User: What surface of Ribonuclease Z, from a Flavobacteriales bacterium, does this nanobody cover?

Target, possibly a single domain: MKCTKTSSATIVEPKKQSITEIFTDFKIIYDDIATNNIILNLSHLENINNKNLSLFSKLIKKHKKNKKSFVLIVNETYLNKLSDEITAAPTLTEAKDLVEMEEIERDLGF

Starting nanobody: QVQLQESGGGLVQPGGSLRLSCAASGTIFKLYNMGWYRQAPGKERELVASIRGYNKINYAESVEGRFTISRDNVKNTLYLQMNSLKPEDTAMYYCRDELYGSWGQGTQVTVSS

A model of the two together, with the target as the first chain:
């Protein structure tokens, strides 16, 4: 699992693994990146849905409570059925845009 | 500073369709958090539809299934597709940038036989 730190977020790039394996590895590194905005790239996983993403729900909620963004990159074909609790984008560029939008909202007191 | 300009309103018969457009300019942030509102004479302005990011879209109960919000970030334009229009949909329609709180000037939709 590769982590790239940028000025706006830590970009997490899993290897070709199942979502369960990705979650297990992500939990191991989470404390090291917990103070940053996070972009988790799941764009090459098939059959992403609310059920299998629920593995991340507790960490996503915790991370957002700490005033940091948690954005998933998900293939466009799965985006429109994801719940409101999940912030997702189809590409890295759009994921970075959502992180920036959320930072602006936090600066404005949202 | 965000500038919003609605268009596409008009007079239409019950059961008809219209597509509203909202052209955005100025210091807007890519239409990621936008809404459509309407105000009928003598009534309060009410939310019709909203879009946030890619997977958070909400509709007022009175329009769900008939109206569709969308955006084109290349054209910097927000849309509201209105199908199966009813006389109760008659109102001034406004777009809003929910991030900065800016309003457009509105476009009139009139549904009557």
């Amino acid at each position: 699992m590769k982590c790239t730190k940028t000025s706006s977020a830590t970009i997490v790039e899993p290897k070709k693994q199942s979502i369960t394996e990705i979650f297990t590895d992500f939990k191991i590194i989470y404390d090291d990146i917990a103070t940053n905005n996070i972009i988790l790239n799941l764009s090459h996983l098939e059959n992403i849905n609310n059920k299998n993403l629920s593995l991340f729900s507790k960490l996503i909620k915790k991370h957002k409570k700490n005033k940091k963004s948690f954005v998933l990159i998900v293939n466009e074909t799965y985006l429109n059925k994801l719940s409101d609790e999940i912030t997702a984008a189809p590409t890295l560029t759009e994921a970075k845009d959502l992180v920036e939008m959320e930072e602006i909202e936090r600066d404005l007191g949202f | 500073q965000v500038q919003l300009q609605e268009s596409g309103g008009g007079l239409v018969q019950p059961g008809g369709s219209l597509r509203l457009s909202c052209a955005a300019s100025g210091t807007i942030f890519k239409l990621y958090n936008m809404g459509w509102y309407r105000q009928a004479p003598g009534k309060e302005r009410e939310l019709v539809a909203s879009i946030r990011g890619y997977n958070k879209i909400n509709y007022a109960e009175s329009v769900e299934g008939r109206f569709t919000i969308s955006r084109d970030n290349v054209k910097n334009t927000l849309y509201l597709q209105m199908n199966s229009l009813k006389p109760e949909d008659t109102a001034m329609y406004y777009c809003r940038d929910e991030l900065y709180g800016s309003w457009g000037q509105g476009t009139q939709v009139t549904v009557s036989s």

Advisor: It covers a target helix that mixes acidic side chains, such as Asp97 and Glu105, with nonpolar ones, such as Met101 and Ile104, plus a nearby loop and strand running from Leu82 to Pro90. All structures and binding effects here are computed, not measured. Numbering is sequential along each chain, with no antibody scheme.

User: Each trial alters the incumbent, the best nanobody so far. What comes of Tyr54 to Arg in CDR2 with Leu99 to His in CDR3?

Advisor: The pair is predicted to weaken binding greatly. Tyr54 originally rests against the target's Leu79, Ala89, Pro90 and Glu94, and Leu99 against its Met101, Ile104 and Glu105. Both changes bring polar groups to largely nonpolar patches, but the variant has no reliable pose, so their new contacts are unknown.

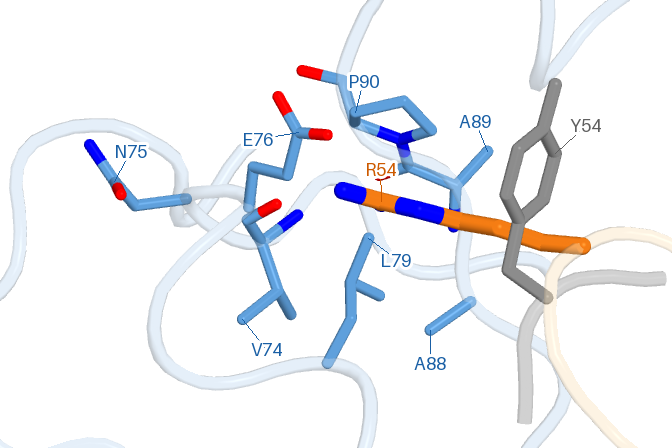
Tyr54 to Arg, overlaid on the earlier pose near target Leu79, Ala89 and Pro90, with the old side chain gray, the new orange and the target blue. In every panel, a dashed line is a polar contact in that particular model; the discussion ignores those that don't recur across predictions.

User: What about Lys30 to Tyr in CDR1?

Advisor: This is computed to be unfavorable. Lysine forms a salt bridge with target Asp97, while neutral tyrosine finds no lasting partner. Some contacts with target Met101 and Leu79 also disappear.

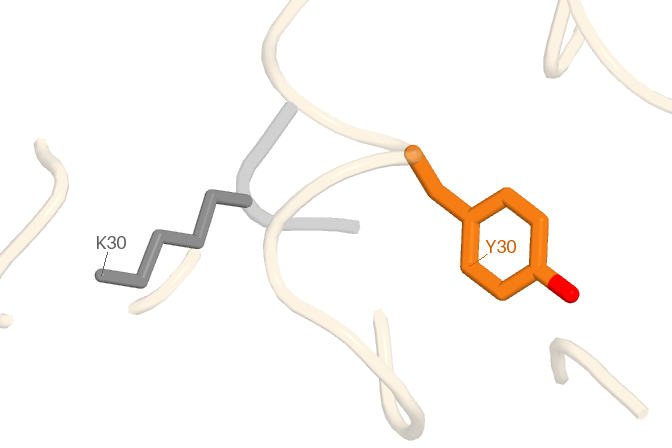
Lys30 to Tyr, with the old binder overlaid on the new pose and no target residue near enough to draw.

User: And Arg52 to Lys with Asn55 to Gln, both in CDR2?

Advisor: Together they are predicted to weaken binding sharply. Arginine's broad charged tip reaches target Glu102 and Glu105, whereas lysine reaches only Glu105. Gln55 keeps asparagine's hydrogen bonds to the target backbone at Ser83 and Ile86 and adds Ala88, but binder Asn33 loses its bond to Glu105. Either change could be responsible.

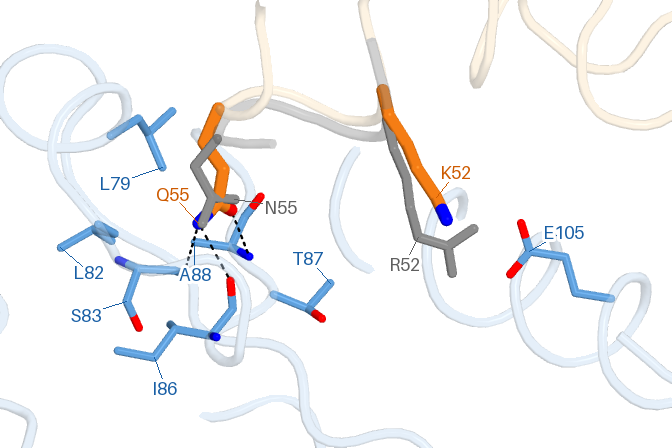
Arg52 to Lys and Asn55 to Gln, with target Ser83, Ile86, Ala88 and Glu105.

User: How does Leu99 to Val fare?

Advisor: It is predicted to strengthen binding, and Val99 joins the incumbent. Valine stays against target Met101 and Glu105 while giving up Ile104. A compact side chain may sit more easily against the helix, though the contacts alone do not explain the gain.

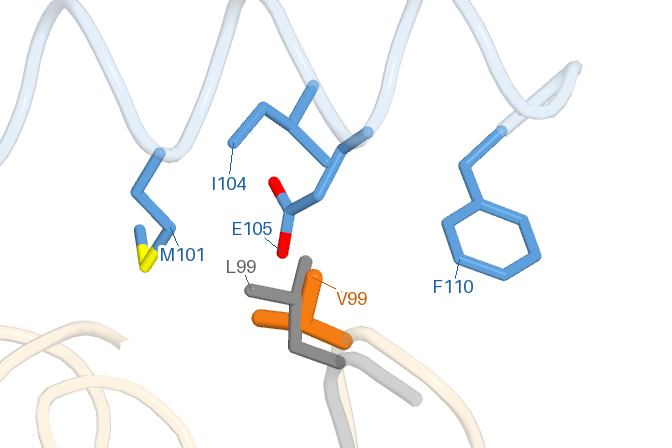
Leu99 to Val, with target Met101, Ile104 and Glu105.

User: What follows from Gly53 to Asn with Asn55 to Leu in CDR2?

Advisor: The result is computed to be highly unfavorable, with no dependable pose. Gly53 only grazes target Leu98 and may leave little room for a side chain. Leucine, meanwhile, cannot make Asn55's side-chain hydrogen bonds to the target backbone.

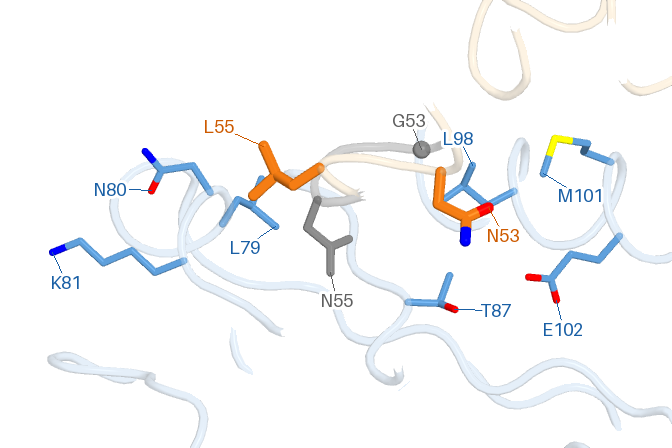
Gly53 to Asn and Asn55 to Leu, overlaid on the earlier pose near target Leu79, Thr87 and Leu98.

User: And Arg52 to Gly with Tyr100 to Arg in CDR3?

Advisor: Binding is predicted to weaken severely, and the pose becomes uncertain. Glycine cannot replace the salt bridges to target Glu102 and Glu105, and arginine puts a charge where Tyr100 covers the target's nonpolar Ile104 and Leu108. Both plausibly contribute.

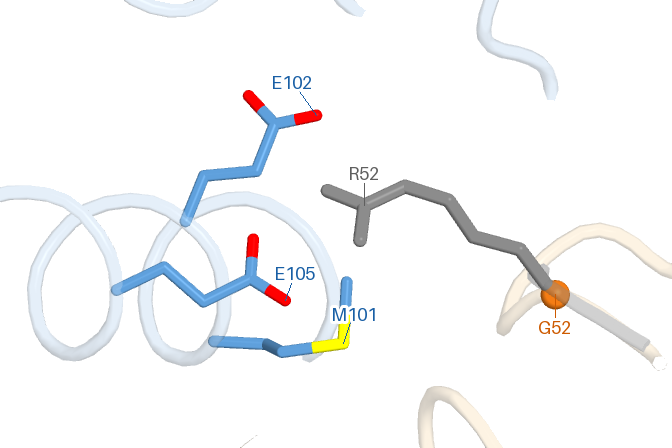
Arg52 to Gly, overlaid on the earlier pose near target Met101, Glu102 and Glu105.

User: What about Val99 to Ile with Tyr100 to Val?

Advisor: This pair is computed to be strongly unfavorable. Ile99 retains valine's partners, target Met101 and Glu105, but Val100 loses the ring's hold on Ile104 and Leu108. That suggests position 100 needs reach as well as nonpolar character, although neither change is tested alone.

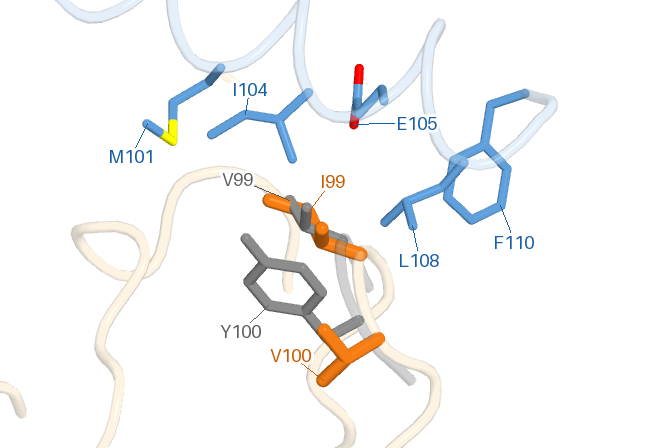
Val99 to Ile and Tyr100 to Val, with target Met101, Ile104, Glu105 and Leu108.

User: What does Tyr54 to Arg do by itself?

Advisor: It is predicted to weaken binding greatly, again without a trustworthy pose. This change is therefore damaging even without His99. The patch around target Ala89 and Pro90 probably suits a flat ring better than a flexible, charged chain.

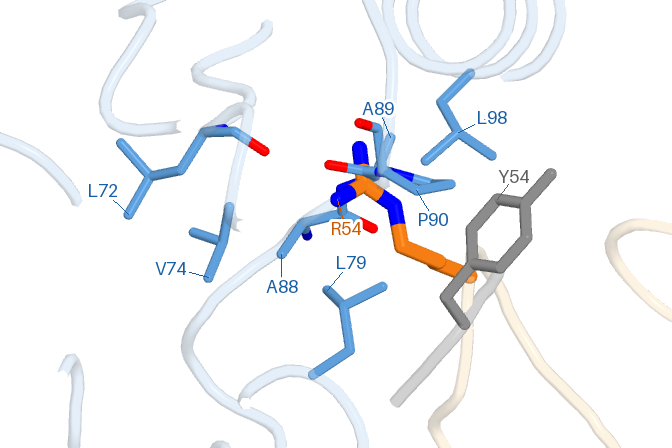
Tyr54 to Arg, overlaid on the earlier pose near target Leu79, Ala89, Pro90 and Leu98.

User: And Lys30 to His?

Advisor: A large weakening of binding is predicted. Histidine, shorter and mostly uncharged, only brushes target Asp97. Like tyrosine, it gives up the salt bridge, suggesting that this position needs a positive charge with enough reach.

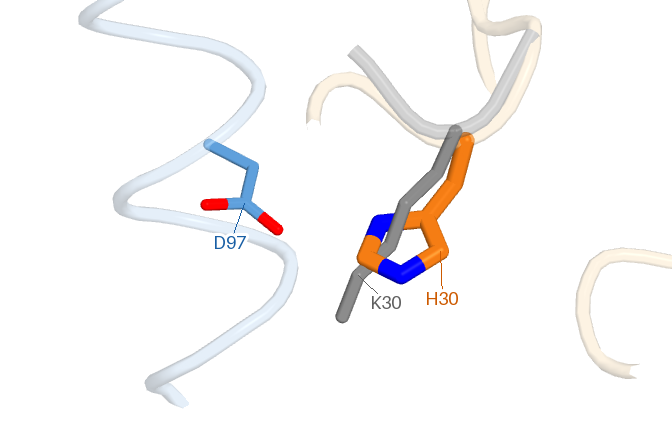
Lys30 to His, with target Asp97.

User: How about Tyr32 to Asp in CDR1 with Lys56 to Ser in CDR2?

Advisor: Predicted binding is essentially unchanged, and the incumbent stays. Asp32 still touches target Leu98 but loses tyrosine's hydrogen bond to Asp97. Ser56 stays against target Asp84 but drops lysine's hydrogen bonds to Asp84 and Thr87. It also removes a positive charge near target Lys64, and that relief might offset the losses.

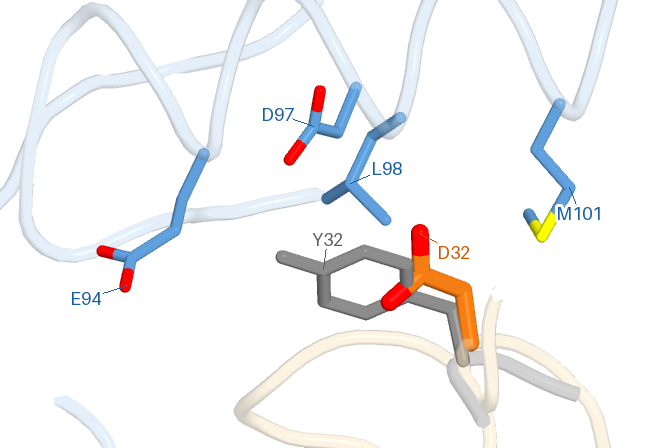
Tyr32 to Asp, with target Glu94, Asp97, Leu98 and Met101.

User: What happens with Phe29 to Val in CDR1?

Advisor: The change is computed to be very unfavorable. Phenylalanine lies across target Glu100, Met101 and Ile104, and valine seems too short to hold any of them. Binder Tyr100 also loses touch with Ile104.

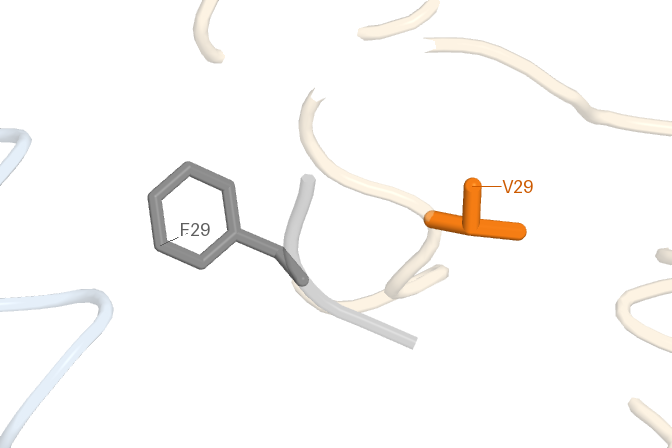
Phe29 to Val, with the old binder overlaid on the new pose and no target residue near enough to draw.

User: And Tyr54 to Phe with Asn58 to His, both in CDR2?

Advisor: These are computed to be favorable, and both enter the incumbent. Phe54 keeps the ring against target Ala89, Pro90 and Glu94, exchanging Leu79 for Leu98. His58 forms a hydrogen bond with target Asp84, which asparagine scarcely reaches. Shedding a hydroxyl on a nonpolar patch and adding that bond could each help.

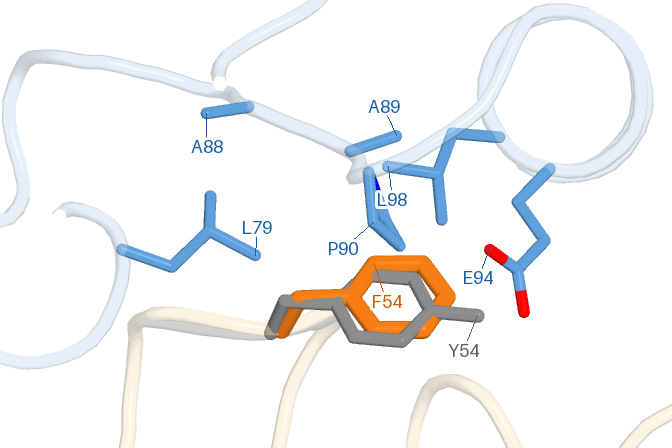
Tyr54 to Phe, with target Leu79, Ala89, Pro90, Glu94 and Leu98.

User: What about Tyr32 to Asn?

Advisor: It is predicted to weaken binding substantially. Asparagine gives up target Asp97 and Leu98 and merely skims Met101, while binder Phe29 slips off Glu100 and Ile104. Small size cannot be the whole explanation, since Asp32 is tolerated alongside Ser56.

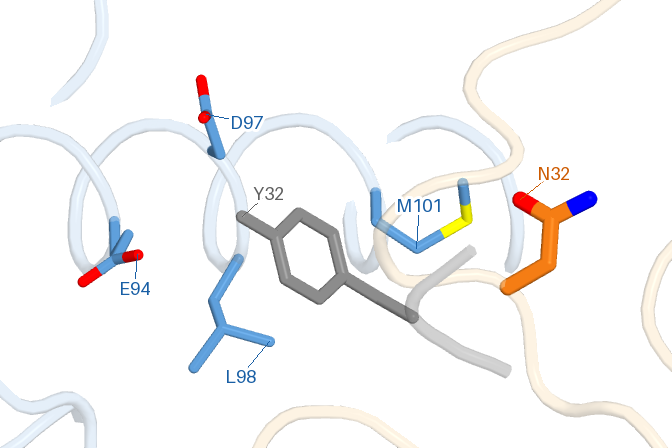
Tyr32 to Asn, with target Asp97, Leu98 and Met101.

User: And Phe54 to Tyr with Val99 to Leu?

Advisor: Restoring these starting residues is computed to be unfavorable. Tyr54 has the same target partners as phenylalanine, while Leu99 trades target Met101 for Ile104. The result agrees with the earlier preference for valine, but leaves the hydroxyl's effect unresolved.

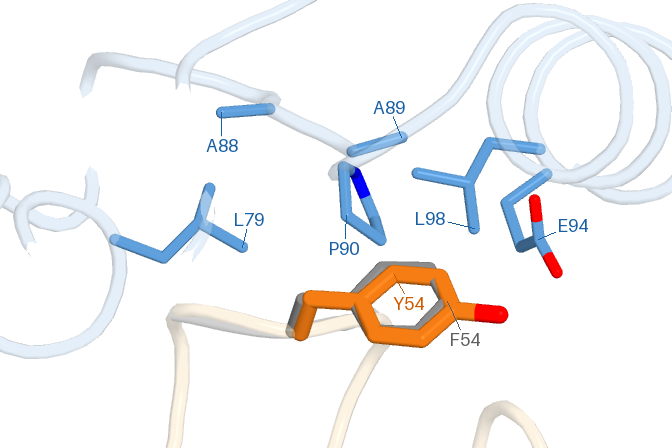
Phe54 to Tyr, with target Ala89, Pro90, Glu94 and Leu98.

User: How do Tyr32 to Phe and Phe54 to Leu fare together?

Advisor: They are predicted to weaken binding drastically, leaving no credible pose. Phe32 lacks the hydroxyl that bonds to target Asp97, and Leu54 lacks the flat ring that covers Ala89 and Pro90. Their effects cannot be separated here.

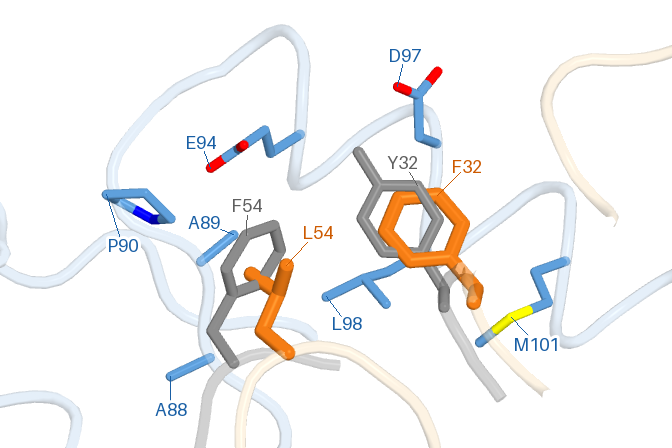
Tyr32 to Phe and Phe54 to Leu, with target Ala89, Pro90, Asp97 and Leu98.

User: What about Tyr32 to Arg?

Advisor: Arginine here is computed to be highly unfavorable. It keeps target Leu98 and gains a salt bridge to Glu94, but tyrosine's hydrogen bond to Asp97 goes, as does binder Lys30's salt bridge. The new charge pair apparently cannot make up for those losses.

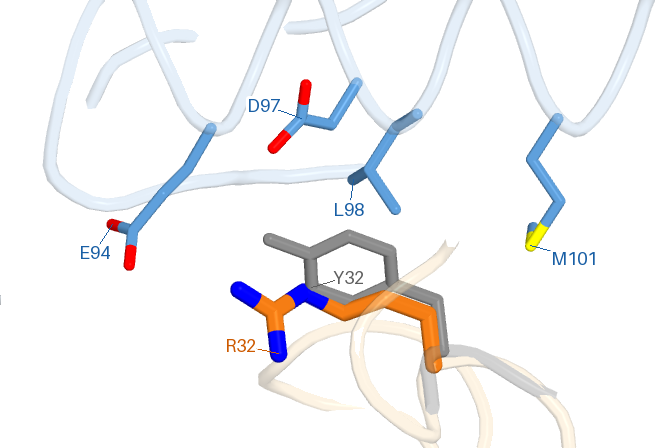
Tyr32 to Arg, with target Glu94, Asp97 and Leu98.

User: And Glu98 to Trp with Val99 to Leu, both in CDR3?

Advisor: The combination is predicted to weaken binding. Binder Glu98 has no stable target partner, and the bulky tryptophan only just reaches target Phe110. Leu99 adds Ile104 to valine's contacts, but leucine has already fared worse here, so tryptophan's own effect is unclear.

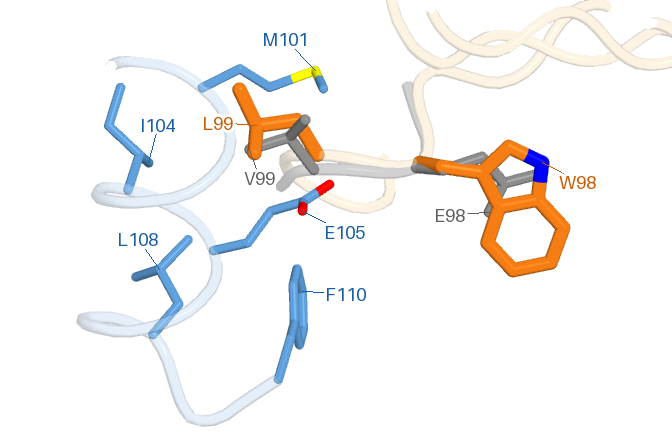
Glu98 to Trp and Val99 to Leu, with target Met101, Ile104, Glu105 and Phe110.

User: Which design comes out best overall?

Advisor: The one carrying Tyr54 to Phe, Asn58 to His and Leu99 to Val. It is predicted to bind far more strongly than the start, with a confidently modelled interface.

Final nanobody: QVQLQESGGGLVQPGGSLRLSCAASGTIFKLYNMGWYRQAPGKERELVASIRGFNKIHYAESVEGRFTISRDNVKNTLYLQMNSLKPEDTAMYYCRDEVYGSWGQGTQVTVSS

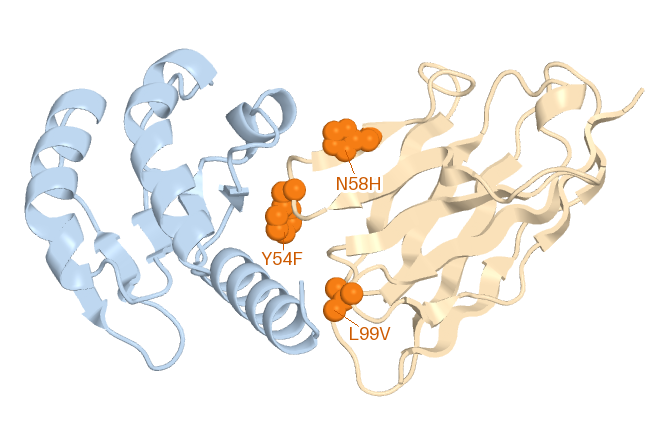
The final complex, with the target pale blue, the binder pale orange and the side chains that differ from the start as orange spheres.

User: What does this target want from a binder?

Advisor: The predictions favor well-placed partners for the helix's acids: binder Lys30 and Tyr32 for target Asp97, Arg52 for Glu102 and Glu105, and Asn33 for Glu105. They favor rings on the nonpolar patches, with binder Phe29 and Tyr100 around target Ile104 and Phe54 over Ala89, Pro90 and Leu98, plus a compact Val99 against Met101. Along the target's loop and strand, the best design uses Asn55 to hydrogen-bond to the backbone and His58 to reach Asp84, though neither is tested alone.

The predictions argue against shrinking Phe29, removing Lys30's charge, returning to leucine at 99, or putting asparagine at 32. They also disfavor arginine at 32 or 54: even on this acidic surface, a positive charge appears useful only where it meets an acid without displacing better contacts.